The target was the Mu-like prophage FluMu N-terminal domain-containing protein from Thalassospira.

Target sequence: MKSQMIIAGLIRRSGTSKKTGNQYDFWTATVLNKPIIQGVTAAAHGFDASEMSCDPAVAMTLRDSKFPVTCDAQLRLDRDNKAIIEVATPTTQKAVAA

Starting nanobody, numbered sequentially along the chain: QVQLQESGGGLVEAGGSLRLSCLGSGLTLSNYLMGWFRQAPGKEREFVASIDSYDGSTNYADSVKGRFTISRDNAKNTVYLQMSSLKPEDTAVYYCAGFNFNGNNVWGQGTQVTVSS

In silico complex, binder last:
């Protein structure tokens, strides 16, 4: 599954859960989207921002990029059917045809 | 209430055609990355086709390229999957899904497609 997206940043979270003792280490991408006026969202200006899980290779590929960066992203589903960024490649700006 | 409702599934002979429909309620489908997924018994849910909200670009799983076409009718708030040259391997429950990446992924309940040999 592929989508174009704007990635504004990458954050790694790592540690040990105080409750379970389980170790965690994962990356998230901040994705900028067109705001959707729906439900309790009555008005919006600019971008909406969300966090998506991503594979570590995405974070390594983009770590020295100038953010925000527009990408062609390859996505997969996790076992809860949530989208994860598998690969992200910076795009060249397309020329607008007439 | 936000919902996706699939329709158009059924029994079809191999080599036949079906068109699946996905109607959106309480959401505007053109704001979502819309996709079709399928799940056969005992298998994981797999990607079939998607249509991007950004520029309307489409993408397909290799197993369906050249046989299936995803499309969107914004006036009807509906996404379609035109299936042609159907094979027994295409037998599955087909799910419509919408992704806005703001934690609000929406899934339909599925429609059964059965392709007889």
């Amino acid at each position: 599954m592929k989508s174009q997206m704007i990635i504004a940043g990458l954050i790694r979270r790592s540690g040990t859960s105080k409750k379970t003792g389980n170790q965690y280490d994962f990356w998230t991408a901040t994705v900028l989207n067109k705001p959707i006026i729906q439900g309790v969202t009555a008005a919006a200006h600019g971008f909406d921002a969300s966090e998506m899980s991503c594979d570590p290779a995405v974070a390594m590929t983009l770590r020295d990029s100038k953010f925000p960066v527009t990408c062609d992203a390859q996505l997969r589903l996790d076992r809860d059917n949530k989208a994860i960024i598998e690969v992200a490649t910076p795009t060249t700006q397309k020329a607008v045809a007439a | 209430q936000v919902q996706l409702q699939e329709s158009g599934g059924g029994l079809v002979e191999a080599g036949g055609s079906l068109r699946l429909s996905c109607l959106g309620s309480g959401l505007t489908l053109s704001n979502y990355l819309m996709g079709w997924f399928r799940q056969a018994p005992g298998k994981e849910r797999e990607f079939v086709a998607s249509i991007d909200s950004y520029d309307g670009s489409t993408n397909y799983a290799d197993s369906v390229k050249g046989r299936f076409t995803i499309s969107r009718d914004n006036a009807k708030n509906t996404v379609y999957l035109q299936m042609s040259s159907l094979k027994p391997e295409d037998t599955a429950v087909y799910y419509c899904a919408g992704f806005n990446f703001n934690g609000n992924n929406v899934w339909g309940q599925g429609t059964q497609v059965t392709v007889s040999s």

All structures and binding effects here were computed, and however plausible, none was measured.

## Design 1: positions 33 and 53

The nanobody took L to Y at position 33 in CDR1 and S to W at position 53 in CDR2. L33 had rested against target M1 and S3, while S53 had no stable contact. The design was predicted to bind worse than the start, which remained the working design. It had no reliable pose, so crowding by either larger ring was only a guess.

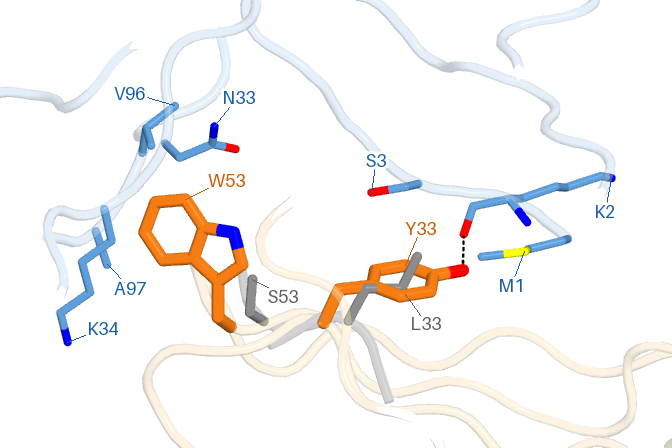
Binder L to Y at 33 and S to W at 53 near target M1, K2 and S3, with old side chains gray, new ones orange and target residues blue. Only one of the repeated predictions is pictured each time, with dashes for its possible hydrogen bonds; a bond that most other predictions lack is treated as absent in the text.

## Design 2: position 104

The mutation was N to F at position 104, a CDR3 residue with no lasting target contact. Computed binding was essentially unchanged, and the mutation was dropped. F104 also stayed off the target, which probably explained the indifference.

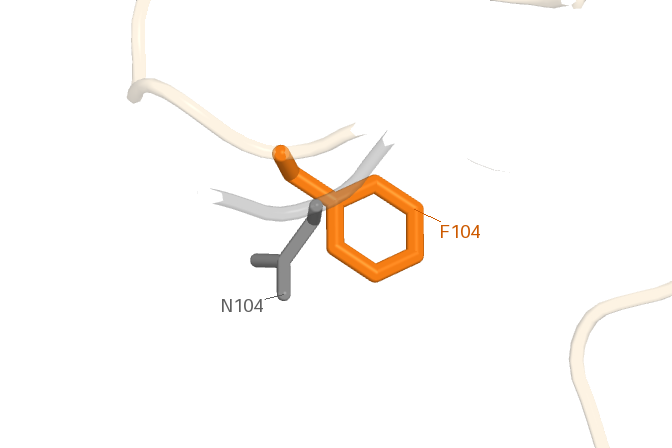
Binder N to F at 104, with no target residue close enough to draw.

## Design 3: positions 99 and 100

CDR3 received F to M at position 99 and N to D at position 100. F99 had packed against target M1, L77 and A83, and N100 against I36. Computed binding went down, and no dependable pose emerged. Losing a ring on that hydrophobic patch or placing a charge beside I36 could each have contributed.

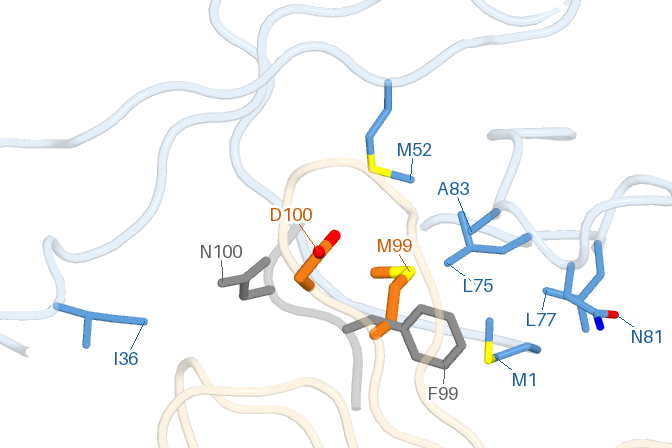
Binder F to M at 99 and N to D at 100, with target M1, I36, L77 and A83.

## Design 4: positions 27 and 99

This design combined L to P at position 27 in CDR1, which only grazed target Q38, with F to E at position 99, on the hydrophobic patch. It was predicted to bind much worse and could not be placed with confidence. Burying a carboxylate is costly, though proline might also have distorted CDR1.

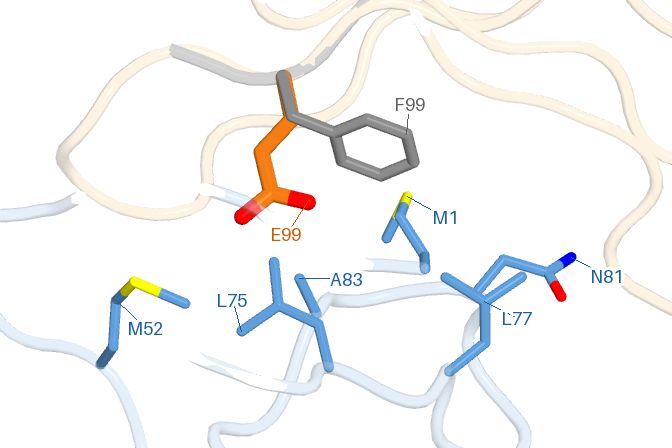
Binder F to E at 99, laid onto the earlier pose, with target M1, L77 and A83.

## Design 5: positions 50 and 99

S to H at position 50 in CDR2 came with F to N at position 99. Binder S50 had only brushed target M1 and K2, whereas F99 covered M1, L77 and A83. Computed binding fell sharply, leaving the pose uncertain. A small polar amide likely suited that patch poorly, but the histidine's share was unknown.

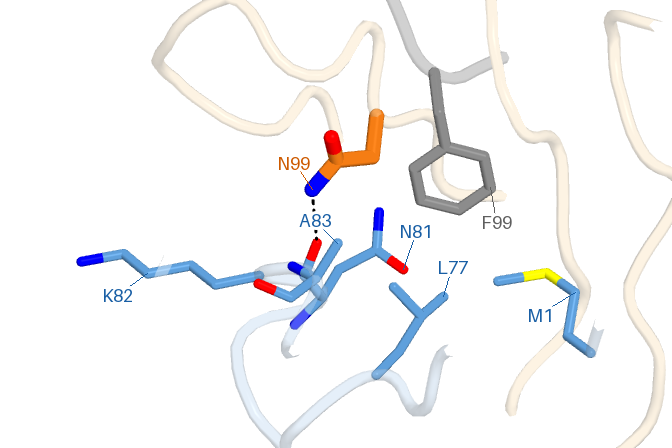
Binder F to N at 99, with target M1, L77 and A83.

## Design 6: positions 100 and 105

The CDR3 mutations were N to L at position 100, against target I36, and N to E at position 105, lightly touching target N81, K82 and A83. The design was predicted to bind about as well as the start and was not kept. L100 still met only I36, and E105 merely skimmed K82 and A83, so neither seemed to add anything.

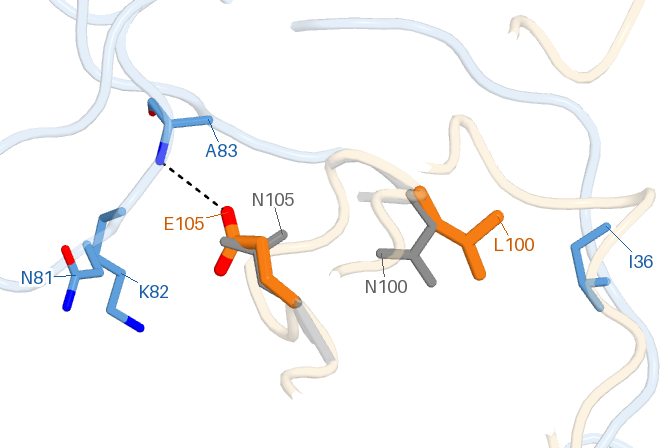
Binder N to L at 100 and N to E at 105, with target I36, N81, K82 and A83.

## Design 7: position 101

CDR3 took F to W at position 101. F101 had nestled among target M5, M52 and L75, its backbone hydrogen-bonded to target S50. Computed binding went down. W101 kept those contacts and also reached target N33 and A83, so the contacts did not explain the loss. The larger ring may have fitted less comfortably.

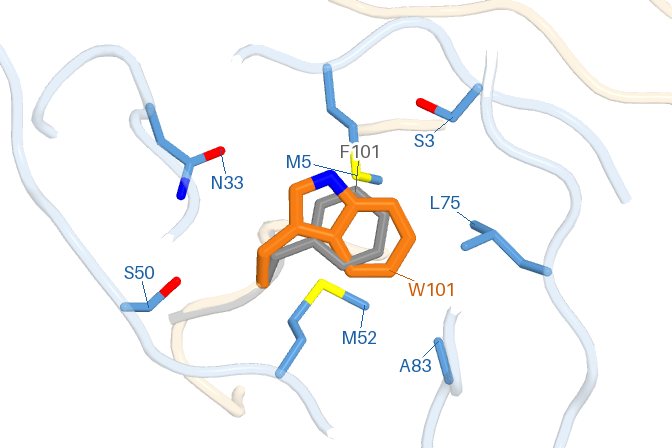
Binder F to W at 101, with target M5, N33, S50, M52, L75 and A83.

## Design 8: positions 54 and 100

Y to N at position 54 in CDR2 was paired with N to Y at position 100. Y54 had leaned on target Q4, and N100 on I36. This variant was predicted to bind better and became the working design. N54 held no stable contact, but Y100 packed against target N33 and I36 and hydrogen-bonded to D48 and the K34 backbone. A long ring with a hydroxyl tip plausibly suited this mixed surface, although neither mutation was tested alone.

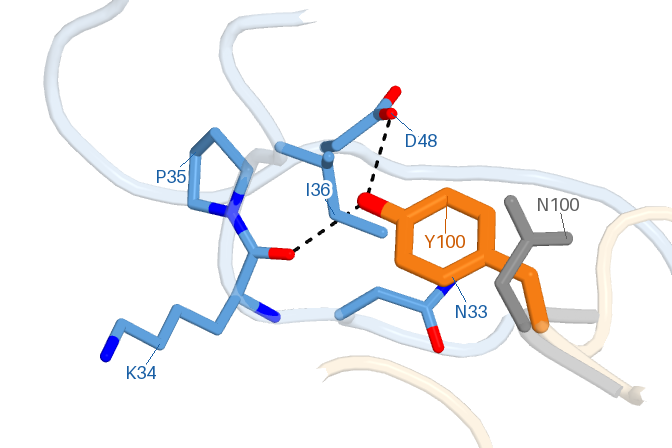
Binder N to Y at 100, with target N33, K34, I36 and D48.

## Design 9: position 99

The single mutation was F to W at position 99, over target M1, L77 and A83. Computed binding went up, and W99 joined the working design. It preserved the packing and added a hydrogen bond to the target's N81 backbone, probably through the indole NH that phenylalanine lacks. Framework R45 also gained a hydrogen bond to N81, while Y100 lost hold of target N33 and K34.

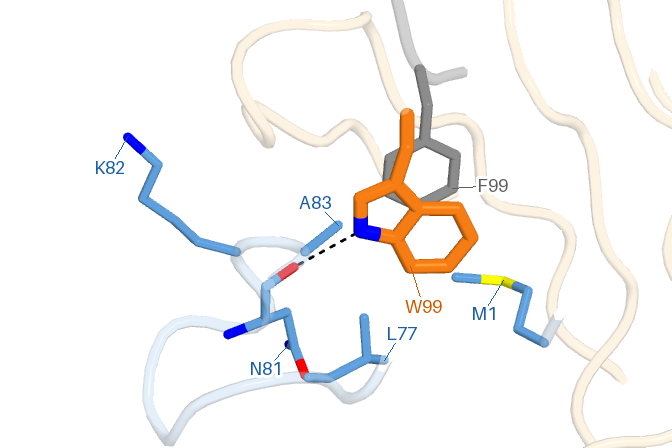
Binder F to W at 99, with target M1, L77, N81 and A83.

## Design 10: positions 55 and 104

Next came D to N at position 55 in CDR2 and N to F at position 104. In the working design, D55 lay against target Q4 and N104 hydrogen-bonded to target K82. The pair was predicted to bind better, and both were carried forward. N55 hardly reached Q4 and F104 made no lasting contact, but Y100 recovered its hydrogen bonds to target K34 and D48, and F101 regained target M52. The benefit was probably indirect and could not be assigned to either mutation.

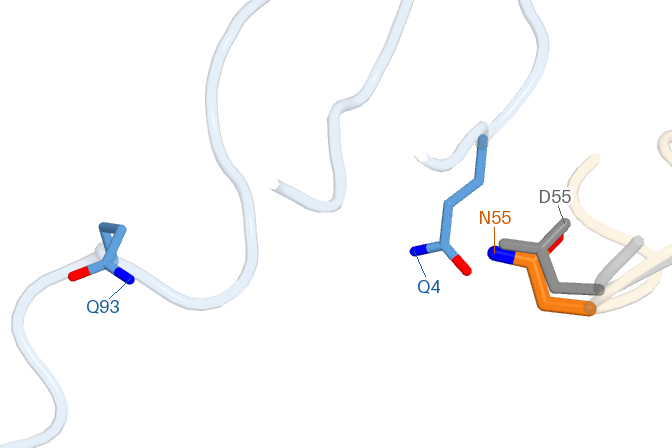
Binder D to N at 55, with target Q4 and Q93.

## Design 11: position 31

CDR1 received N to V at position 31, where asparagine had packed against target I36. Computed binding dropped steeply. V31 made no stable contact, binder Y32 moved from I36 to target S3 and M5, and binder G26 lost its backbone hydrogen bond to target Q38. The branched valine apparently shifted how the whole loop sat.

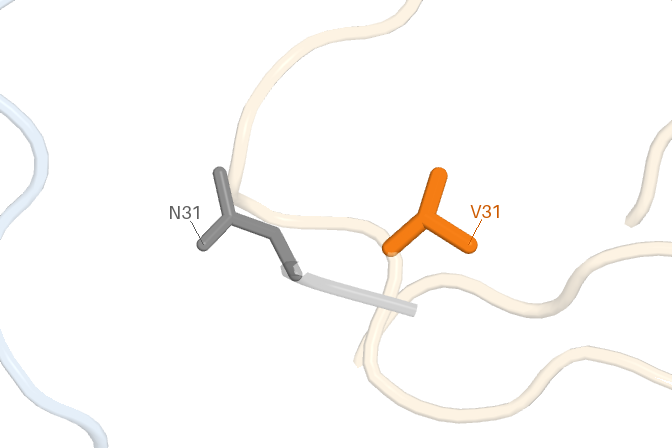
Binder N to V at 31, with the old binder laid onto the new pose and no target residue close enough to draw.

## Design 12: position 52

The mutation was D to G at position 52 in CDR2. D52 had packed against target S3 and hydrogen-bonded to both S3 and the Q4 backbone. The design was predicted to bind far worse. Glycine made none of these contacts, suggesting that the carboxylate had anchored CDR2 to the target's first strand.

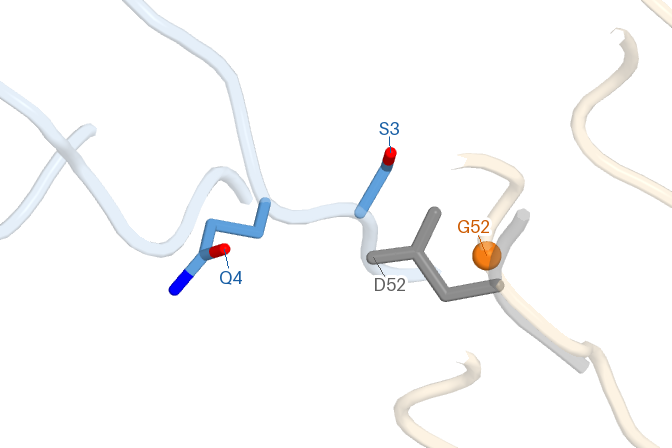
Binder D to G at 52, with target S3 and Q4.

## Design 13: positions 52 and 53

D to G at position 52 again removed the side chain bonded to target S3 and Q4, now alongside S to W at position 53, which had no stable contact. Computed binding went down, though less than with G52 alone. W53 packed against target S3, M5, M52 and L75, and its backbone hydrogen-bonded to S3. This seemed to compensate in part, but CDR1 lost contacts with the target.

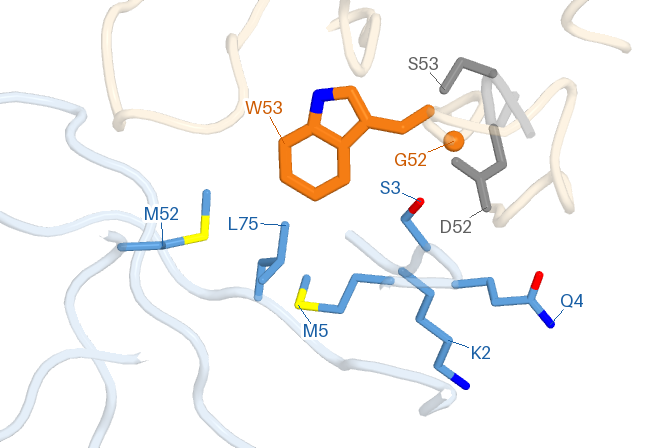
Binder D to G at 52 and S to W at 53, with target S3, Q4, M5, M52 and L75.

## Design 14: positions 32 and 100

This design had Y to H at position 32 in CDR1 and Y to H at position 100. Both tyrosines had packed against target I36, with Y32 hydrogen-bonded to target Q38, and Y100 to target K34 and D48. It was predicted to bind much worse, with no trustworthy pose. The shorter, more polar histidines may have failed to cover I36 or reach those partners.

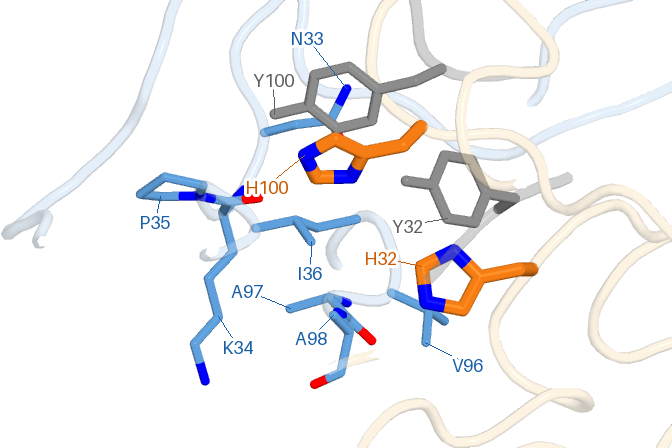
Binder Y to H at 32 and at 100, with target N33, K34, P35 and I36.

## Design 15: position 53

S to W at position 53 was tried alone, replacing a serine that stayed off the target. Computed binding went down by a large margin. W53 found no stable contact either, so the contacts left the loss unexplained. Perhaps the ring could only reach the target when G52 gave it room.

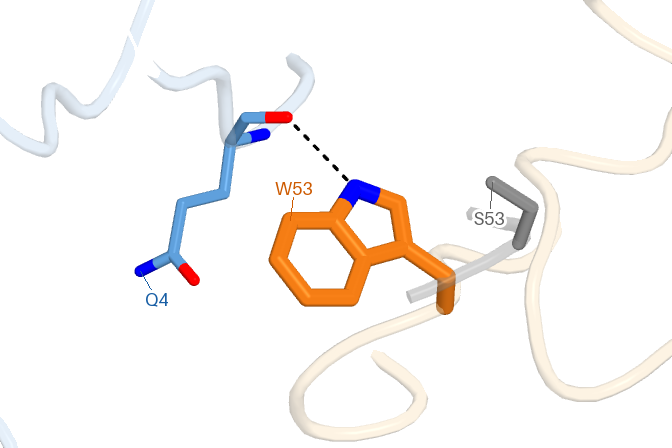
Binder S to W at 53, with target Q4.

## Design 16: position 99

W to F at position 99 restored the original residue. W99 had covered target M1 and L77 and hydrogen-bonded to the N81 backbone. The reversion was predicted to bind worse. F99 kept the packing but lacked the bond, and framework F37 lost contact with target M1, supporting the earlier inference about the indole.

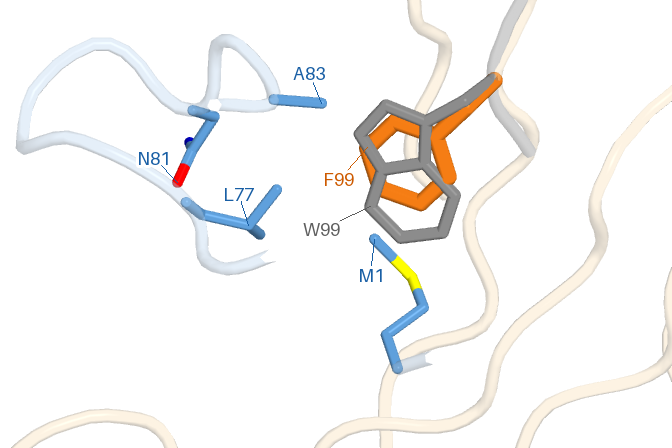
Binder W to F at 99, with target M1, L77, N81 and A83.

## What the target wanted

Design 10 was the best overall, predicted to bind far better than the start and with a confidently modelled interface. It carried N54, N55, W99, Y100 and F104.

Final sequence: QVQLQESGGGLVEAGGSLRLSCLGSGLTLSNYLMGWFRQAPGKEREFVASIDSNNGSTNYADSVKGRFTISRDNAKNTVYLQMSSLKPEDTAVYYCAGWYFNGFNVWGQGTQVTVSS

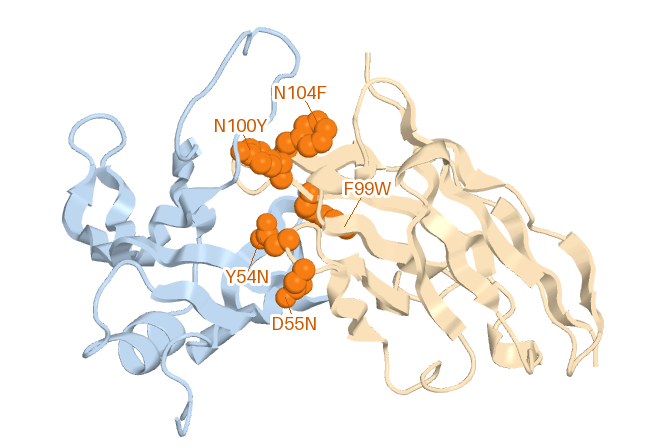
The final complex, with the target pale blue, the binder pale orange and side chains that differ from the start as orange spheres.

The predictions favored three aromatic residues in CDR3, each matched to its site. Tryptophan at 99 covered target M1 and L77 and bonded to the N81 backbone. Tyrosine at 100 lay on I36 and bonded to K34 and D48. Phenylalanine at 101 suited M5, M52 and L75 better than tryptophan did.

They also favored keeping binder D52 for its hydrogen bonds to target S3 and Q4, and binder N31 and Y32 along the target's I36 to Q38 loop. Binder L33, F37, F47 and W107 supplied hydrophobic packing around target M1 and L77.

The predictions disfavored valine at 31, glycine at 52 and tryptophan at 53. Non-aromatic residues at 99 and histidines at 32 and 100 also fared poorly, though only paired mutations tested them. Added bulk and extra contacts alone did not ensure better computed binding.